Client: Which surface of the target does this minibinder cover? The target is PTS galactitol transporter subunit IIB, and the binder has 63 residues.

Target sequence: MAKKRVLVACGTSIATATHAANSVQDLAKDAGIEIETAQCKAAEIHGKIQTYSPHVIIAMTPVPDDLGVPTFNGVAFLSGIGLDQLKADILEELKKE

Starting binder: SNKRAFLAKLVDELKENFDDKIDDVLDKVDKKDLDEFIFIAMEKLSEETFDKLLDKVKEKFGN

Modelled complex:
């Protein structure tokens, strides 16, 4: 299975984006999937998509709807509410060819 | 949209008077709108106030 690339879009708090990135790394590790992660500011997201070619985007701040990459709202990593479902949805996407 | 403007107004109330407004504000936020509300709050509130908001959200909507 090819290594998947996860892009975390951050807003004002780099710490929340780093927490989300670590949570996705742990989720992937528990499932036996090797991934890499990167972060960018929401303003840089179009350029970062072009250079990084992510398979999945985790939004820790509002991002455009039509990025052409599967995008997940990462708020549950902070709130804990709906976290199991968020993890399941992300993992399902990471398992795709 | 009218929904985002409404949620932003609720966040502004917390910014001005968190302790006095938090319970009333959370009663006005539907669970389906909670993620958008938290995004708006993360952008507009200080880190300290946002952390307090997350604690209250976990109390009201969590386990």
């Amino acid at each position: 299975m090819a290594k998947k690339r996860v892009l975390v879009a951050c807003g004002t708090s780099i710490a929340t984006a780093t927490h989300a990135a670590n949570s996705v790394q742990d989720l992937a590790k528990d499932a036996g999937i090797e991934i890499e992660t990167a972060q960018c500011k929401a303003a840089e997201i179009h350029g970062k998509i072009q250079t990084y070619s992510p398979h999945v985007i985790i939004a820790m701040t509002p991002v455009p709807d039509d990025l052409g990459v599967p995008t997940f709202n990462g708020v549950a990593f902070l709130s804990g509410i709906g976290l199991d479902q968020l993890k399941a949805d992300i993992l399902e996407e990471l398992k795709k060819e | 949209s009218n929904k985002r403007a409404f949620l932003a107004k609720l966040v502004d109330e917390l910014k001005e008077n968190f302790d006095d407004k938090i319970d009333d504000v959370l009663d006005k936020v539907d669970k389906k709108d909670l993620d958008e509300f938290i995004f708006i709050a993360m952008e507009k509130l200080s880190e300290e106030t946002f952390d307090k908001l997350l604690d209250k959200v976990k109390e009201k909507f969590g386990n």

Consultant: It covers a largely nonpolar patch. From binder helix 3, F39 lies across target M60, T61, P62, N73 and V75, while D35 and I38 meet V75 and L34 meets I81. Binder helix 4 rests against target L78, S79 and I81. All the structures and outcomes here are computed predictions about the interface, not measurements.

Client: Binder I38 rests on target V75. What does I38V do?

Consultant: The modelled interface is essentially unchanged, so the starting sequence remains the working design. Valine still reaches V75, which suggests that isoleucine's extra carbon adds little.

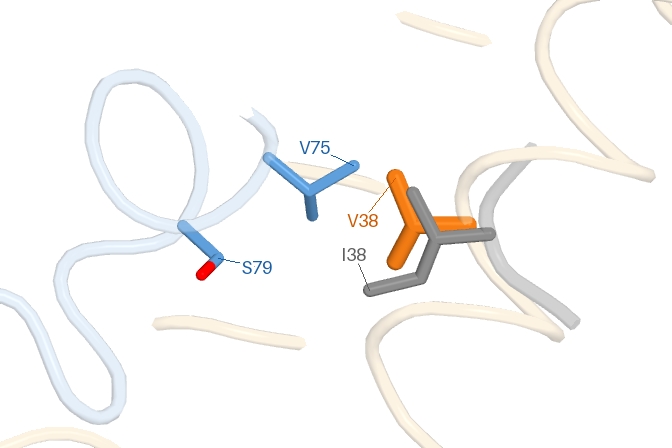
I38V near target V75 and S79, with the old side chain gray, the new one orange and target residues blue. Dashes in these pictures mark polar contacts in a single prediction; the text counts only contacts that most of the models share.

Client: And K58R, in helix 4, where the lysine lies against target S79?

Consultant: This variant is predicted to bind more tightly and becomes the working design. Arginine hydrogen-bonds to the backbone of target L78 and S79, and binder L54 gains contact with S79. The guanidinium group probably suits the backbone carbonyls on this helical stretch.

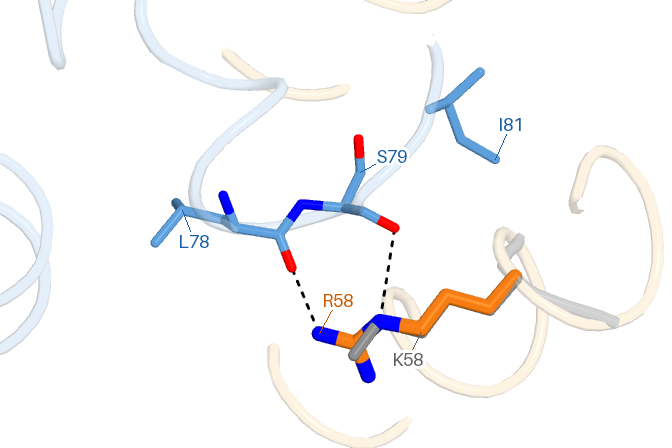
K58R beside target L78, S79 and I81.

Client: What about L34R, D35F and F39T together? In helix 3, L34 touches target I81, D35 touches N73 and V75, and F39 covers A59 through P62, N73 and V75.

Consultant: The modelled interface deteriorates sharply, and none of these edits is kept. No reliable placement of the binder emerges, so there are no new contacts to interpret, and no single edit can be blamed.

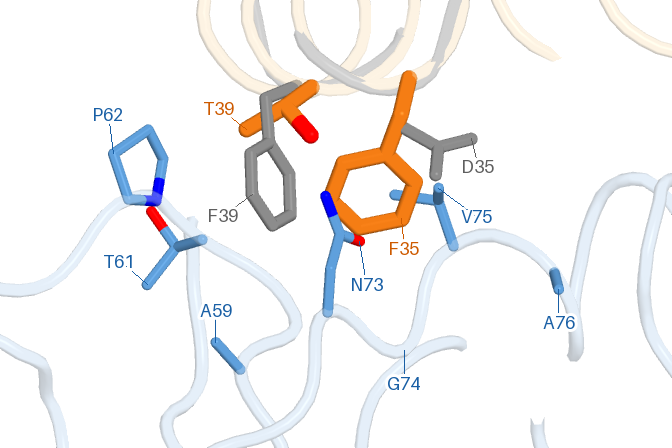
F39T and D35F overlaid on the earlier pose, near target A59, T61, P62, N73 and V75.

Client: Suppose the only edit is F39N, replacing the ring that spans target A59 through P62, N73 and V75.

Consultant: The modelled interaction gets stronger, and F39N joins the working design. Asparagine keeps contact with target P62 and hydrogen-bonds to N73 and the backbone of M60. This spot offers polar partners that an amide can satisfy and a phenyl ring cannot, which may explain the gain.

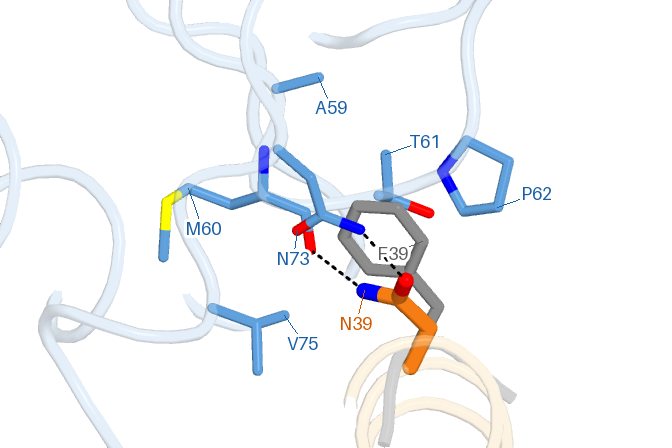
F39N among target A59, M60, T61, P62, N73 and V75.

Client: L54, in binder helix 4, sits against target L78 and S79. How does L54K fare?

Consultant: It is predicted to bind far more weakly, so leucine stays. The complex has no dependable arrangement with lysine. A likely cause is the cost of putting a charge against the nonpolar side chain of target L78.

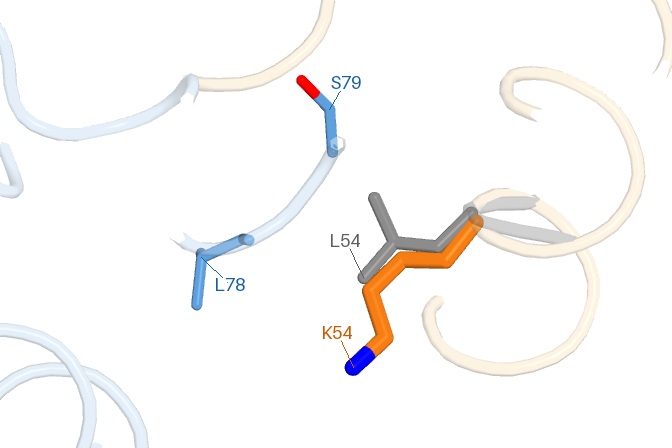
L54K superimposed on the earlier pose, beside target L78 and S79.

Client: M42, in binder helix 3, also touches target L78. What happens with M42N?

Consultant: The modelled interface improves greatly, and the edit is carried forward. Asparagine hydrogen-bonds to target T16 and the backbone of M60. Nearby, binder N39 loses its hydrogen bond to N73 but gains one to the A59 backbone and touches T61, while the backbone of binder D35 bonds to N73. The short amide seems to anchor helix 3 to polar groups that methionine leaves unused.

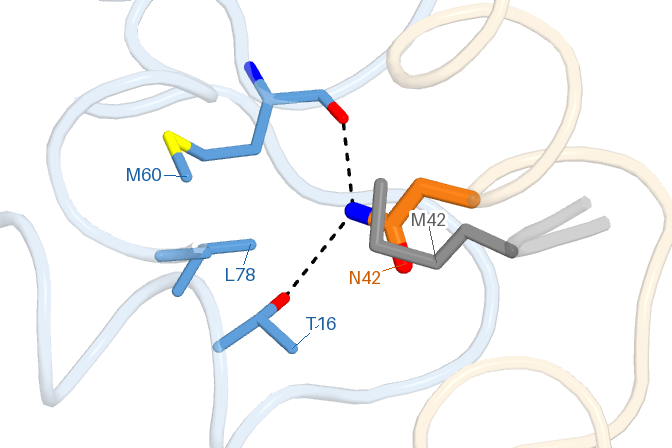
M42N with target T16, M60 and L78.

Client: Binder D35 now touches target V75 and bonds through its backbone to N73. What about D35N?

Consultant: The modelled interaction gets much weaker, and aspartate is retained. Asparagine still touches V75 and hydrogen-bonds to target S79 and the I81 backbone. Binder K31, N39 and N42 gain contacts with target I81, V75 and G11, respectively. However, the backbone bond to N73 goes, as do the bond from binder N39 to A59 and the contact of binder L54 with S79. Perhaps the new contacts come with a less favorable seating of the helix.

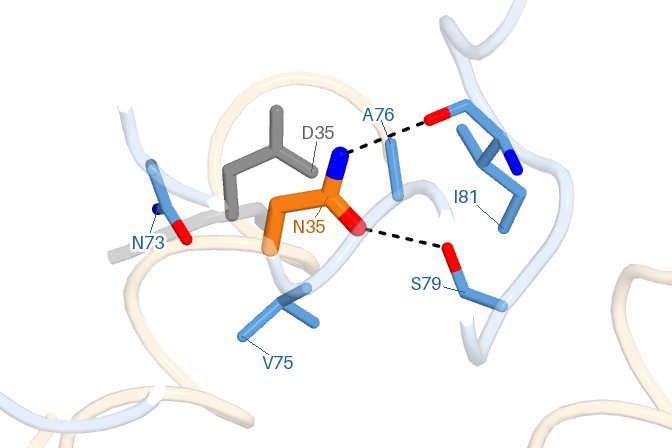
D35N near target N73, V75, A76, S79 and I81.

Client: D51, in binder helix 4, has no consistent contact with the target. What does D51F do?

Consultant: Predicted binding stays about level, so the working design keeps D51. The ring rests on target T16, binder E47 touches and hydrogen-bonds to target S13, and binder R58 contacts S79. These additions bring no clear benefit, and the contacts do not show why.

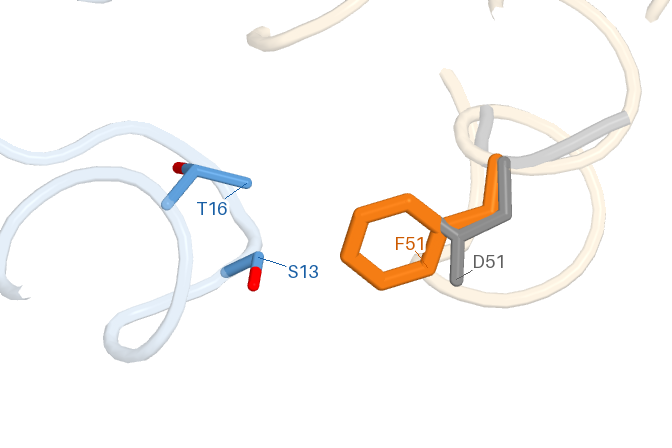
D51F beside target S13 and T16.

Client: How about D35E, given the aspartate's contact with target V75 and backbone bond to N73?

Consultant: Predicted binding is far weaker, and the edit is dropped. The binder cannot be placed with confidence. Since glutamate keeps the charge and asparagine roughly keeps the size, this position may need both aspartate's charge and its short reach.

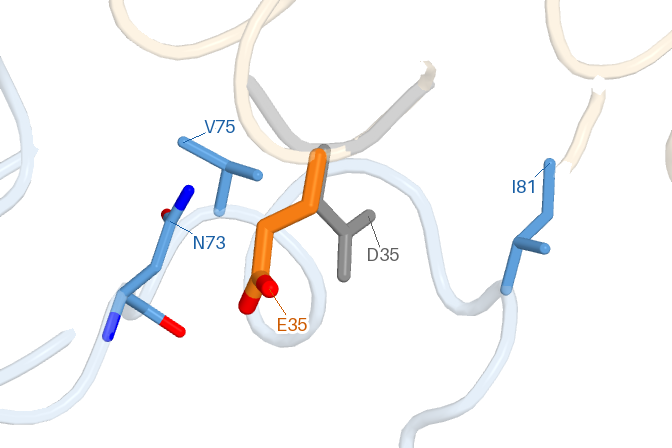
D35E overlaid on the earlier pose, near target N73, V75 and I81.

Client: Binder L34 leans on target I81. What comes of L34F?

Consultant: The modelled interface deteriorates markedly, so L34 remains. Phenylalanine still meets I81, and binder N42 gains hydrogen bonds to the target T12 backbone, but binder L54 loses S79. The larger ring may shift the binder, though the contacts hardly explain so large a drop.

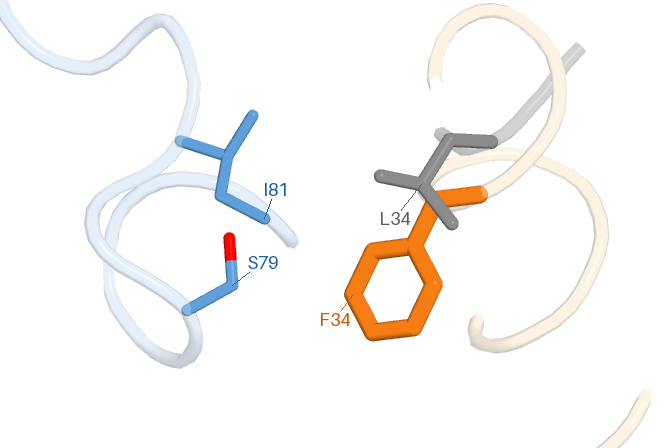
L34F beside target S79 and I81.

Client: And E48D? That glutamate in binder helix 4 makes no lasting target contact.

Consultant: There is no appreciable change in the modelled interaction, and the working design stays as it is. Aspartate does not engage the target either, so the shortening probably matters little.

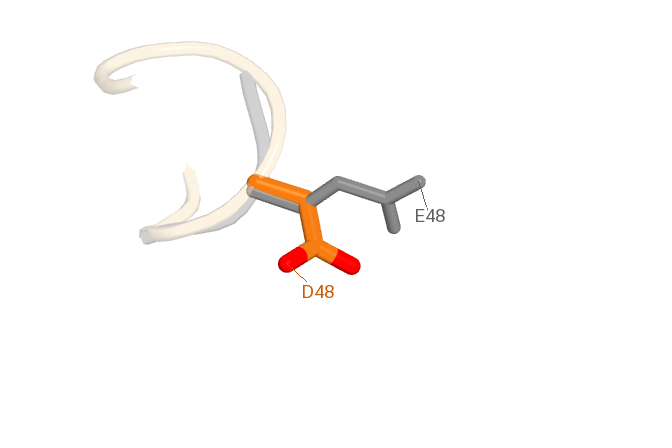
E48D, with no target residue near enough to be drawn.

Client: Binder R58 hydrogen-bonds to the backbone of target L78. What does R58N do?

Consultant: The variant is predicted to bind much more weakly, so arginine stays. No trustworthy bound arrangement appears. Asparagine can donate hydrogen bonds, but it lacks the length and positive charge shared by lysine and arginine, and either could matter.

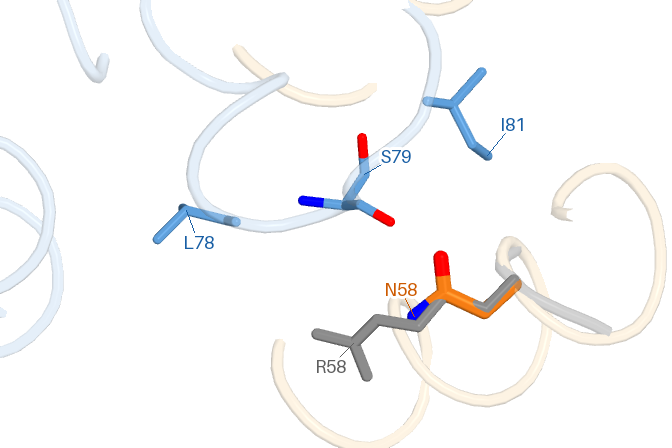
R58N superimposed on the earlier pose, by target L78, S79 and I81.

Client: E47, in binder helix 4, only grazes target S13 and A15. What about E47F?

Consultant: The modelled interaction gets far weaker, and the edit is not kept. The ring lies against target S13 and T16, and the backbone of binder N42 gains a hydrogen bond to T12. A bulky nonpolar group may be a poor match for the polar loop around S13.

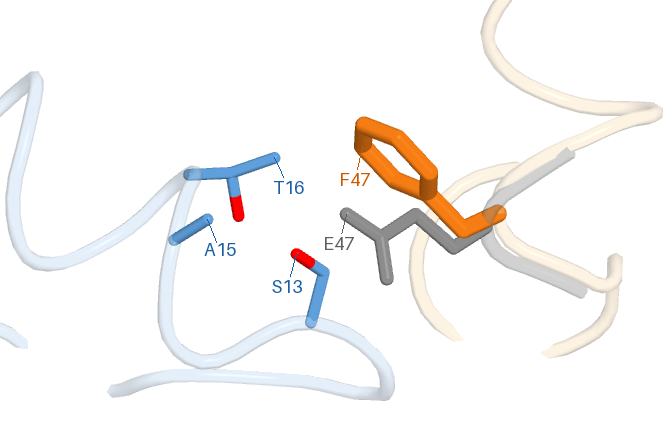
E47F near target S13, A15 and T16.

Client: What if L14I, E43A and D51F come together? Binder L14, in helix 1, and D51 have no stable target contacts, while E43, in helix 3, touches target P62.

Consultant: The modelled interface improves, and all three enter the working design. I14 does not engage the target, A43 just brushes T12, T61 and P62, and F51 rests on T16. Binder N39 regains its hydrogen bond to target N73, and binder E47 touches and bonds to S13. D51F alone is about neutral, so the gain presumably involves one or both of the other edits, possibly in concert with it.

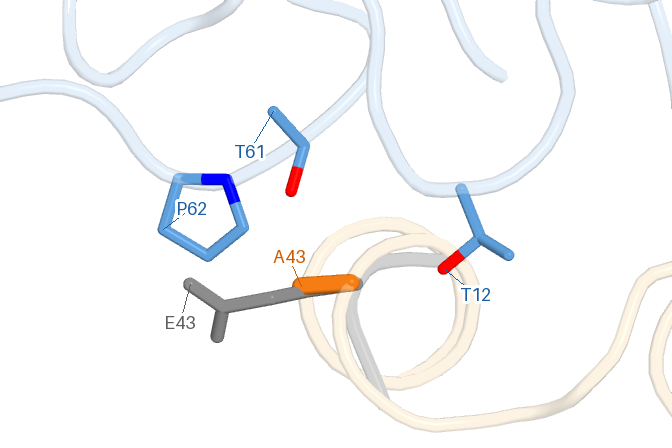
E43A beside target T12, T61 and P62.

Client: In this working design, D35 still touches target V75 and bonds through its backbone to N73. How does D35N fare here?

Consultant: It is predicted to bind more weakly, though the loss is smaller than before, and D35 stays. Asparagine preserves those local contacts, but binder N42 loses its hydrogen bond to target T16. In both backgrounds, then, the edit appears to disturb bonds farther along helix 3.

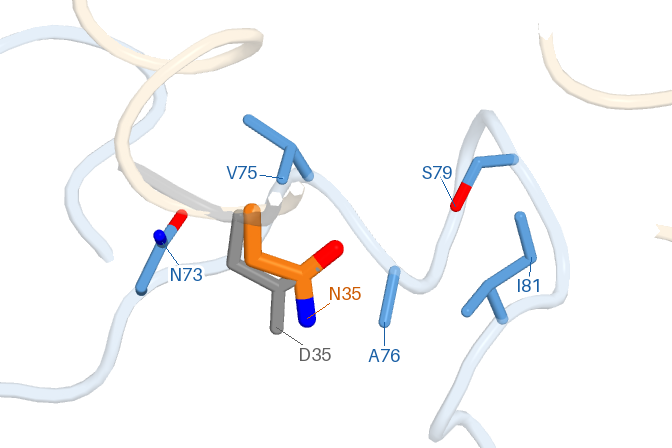
D35N with target N73, V75, A76, S79 and I81.

Client: Binder K3, in helix 1, has no regular partner on the target. What does K3E do?

Consultant: The modelled interface holds about steady, and K3 is retained. Glutamate finds no partner either, which is probably why the charge reversal is tolerated.

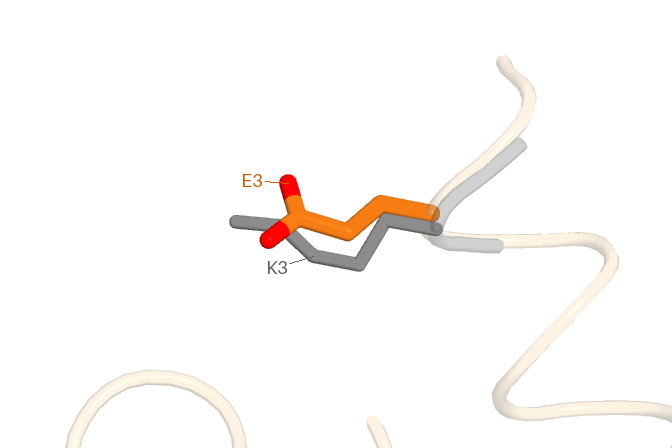
K3E, with no target residue within drawing range.

Client: And R58W, replacing the arginine that bonds to the target L78 backbone?

Consultant: The modelled interaction becomes much weaker, so the working design keeps R58. The binder's position is too uncertain to read contacts from. Taken with R58N, this suggests that the site prefers a long, flexible, positive side chain, and that bulk is no substitute.

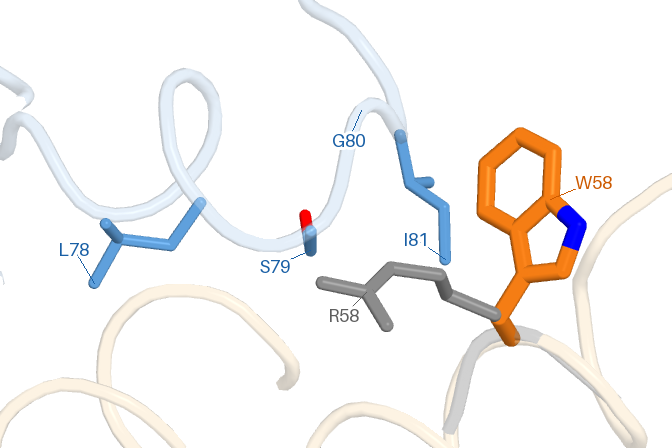
R58W overlaid on the earlier pose, near target L78, S79, G80 and I81.

Client: Which design comes out best overall?

Consultant: The one carrying L14I, F39N, M42N, E43A, D51F and K58R. It is predicted to bind far more tightly than the start, and its interface is modelled with confidence.

Final binder: SNKRAFLAKLVDEIKENFDDKIDDVLDKVDKKDLDEFINIANAKLSEETFFKLLDKVREKFGN

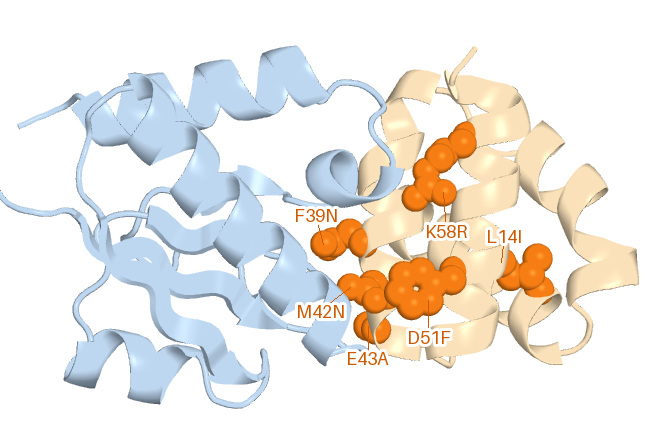
The final complex, with the target pale blue, the binder pale orange and side chains that differ from the start as orange spheres.

Client: So what does this target want from a binder?

Consultant: The predictions favor short polar side chains beside a nonpolar patch. Asparagines at binder 39 and 42 supply hydrogen bonds to target T16 and N73 and to the backbone at T12, A59 and M60. Binder L34, I38, F50 and L54 cover target V75, L78 and I81, with valine also tolerated at 38. Arginine is the preferred residue among those tried at binder 58, where it reaches the L78 backbone, as are aspartate at 35 and glutamate at 47, facing target S13.

On the binder, the predictions disfavor lysine at 54, phenylalanine at 34 or 47, asparagine or tryptophan at 58, and even conservative replacements at 35. The edits at 3 and 48, outside the interface, make little difference. Extra contacts alone are a poor guide, since several variants gain them while predicted binding stays level or weakens.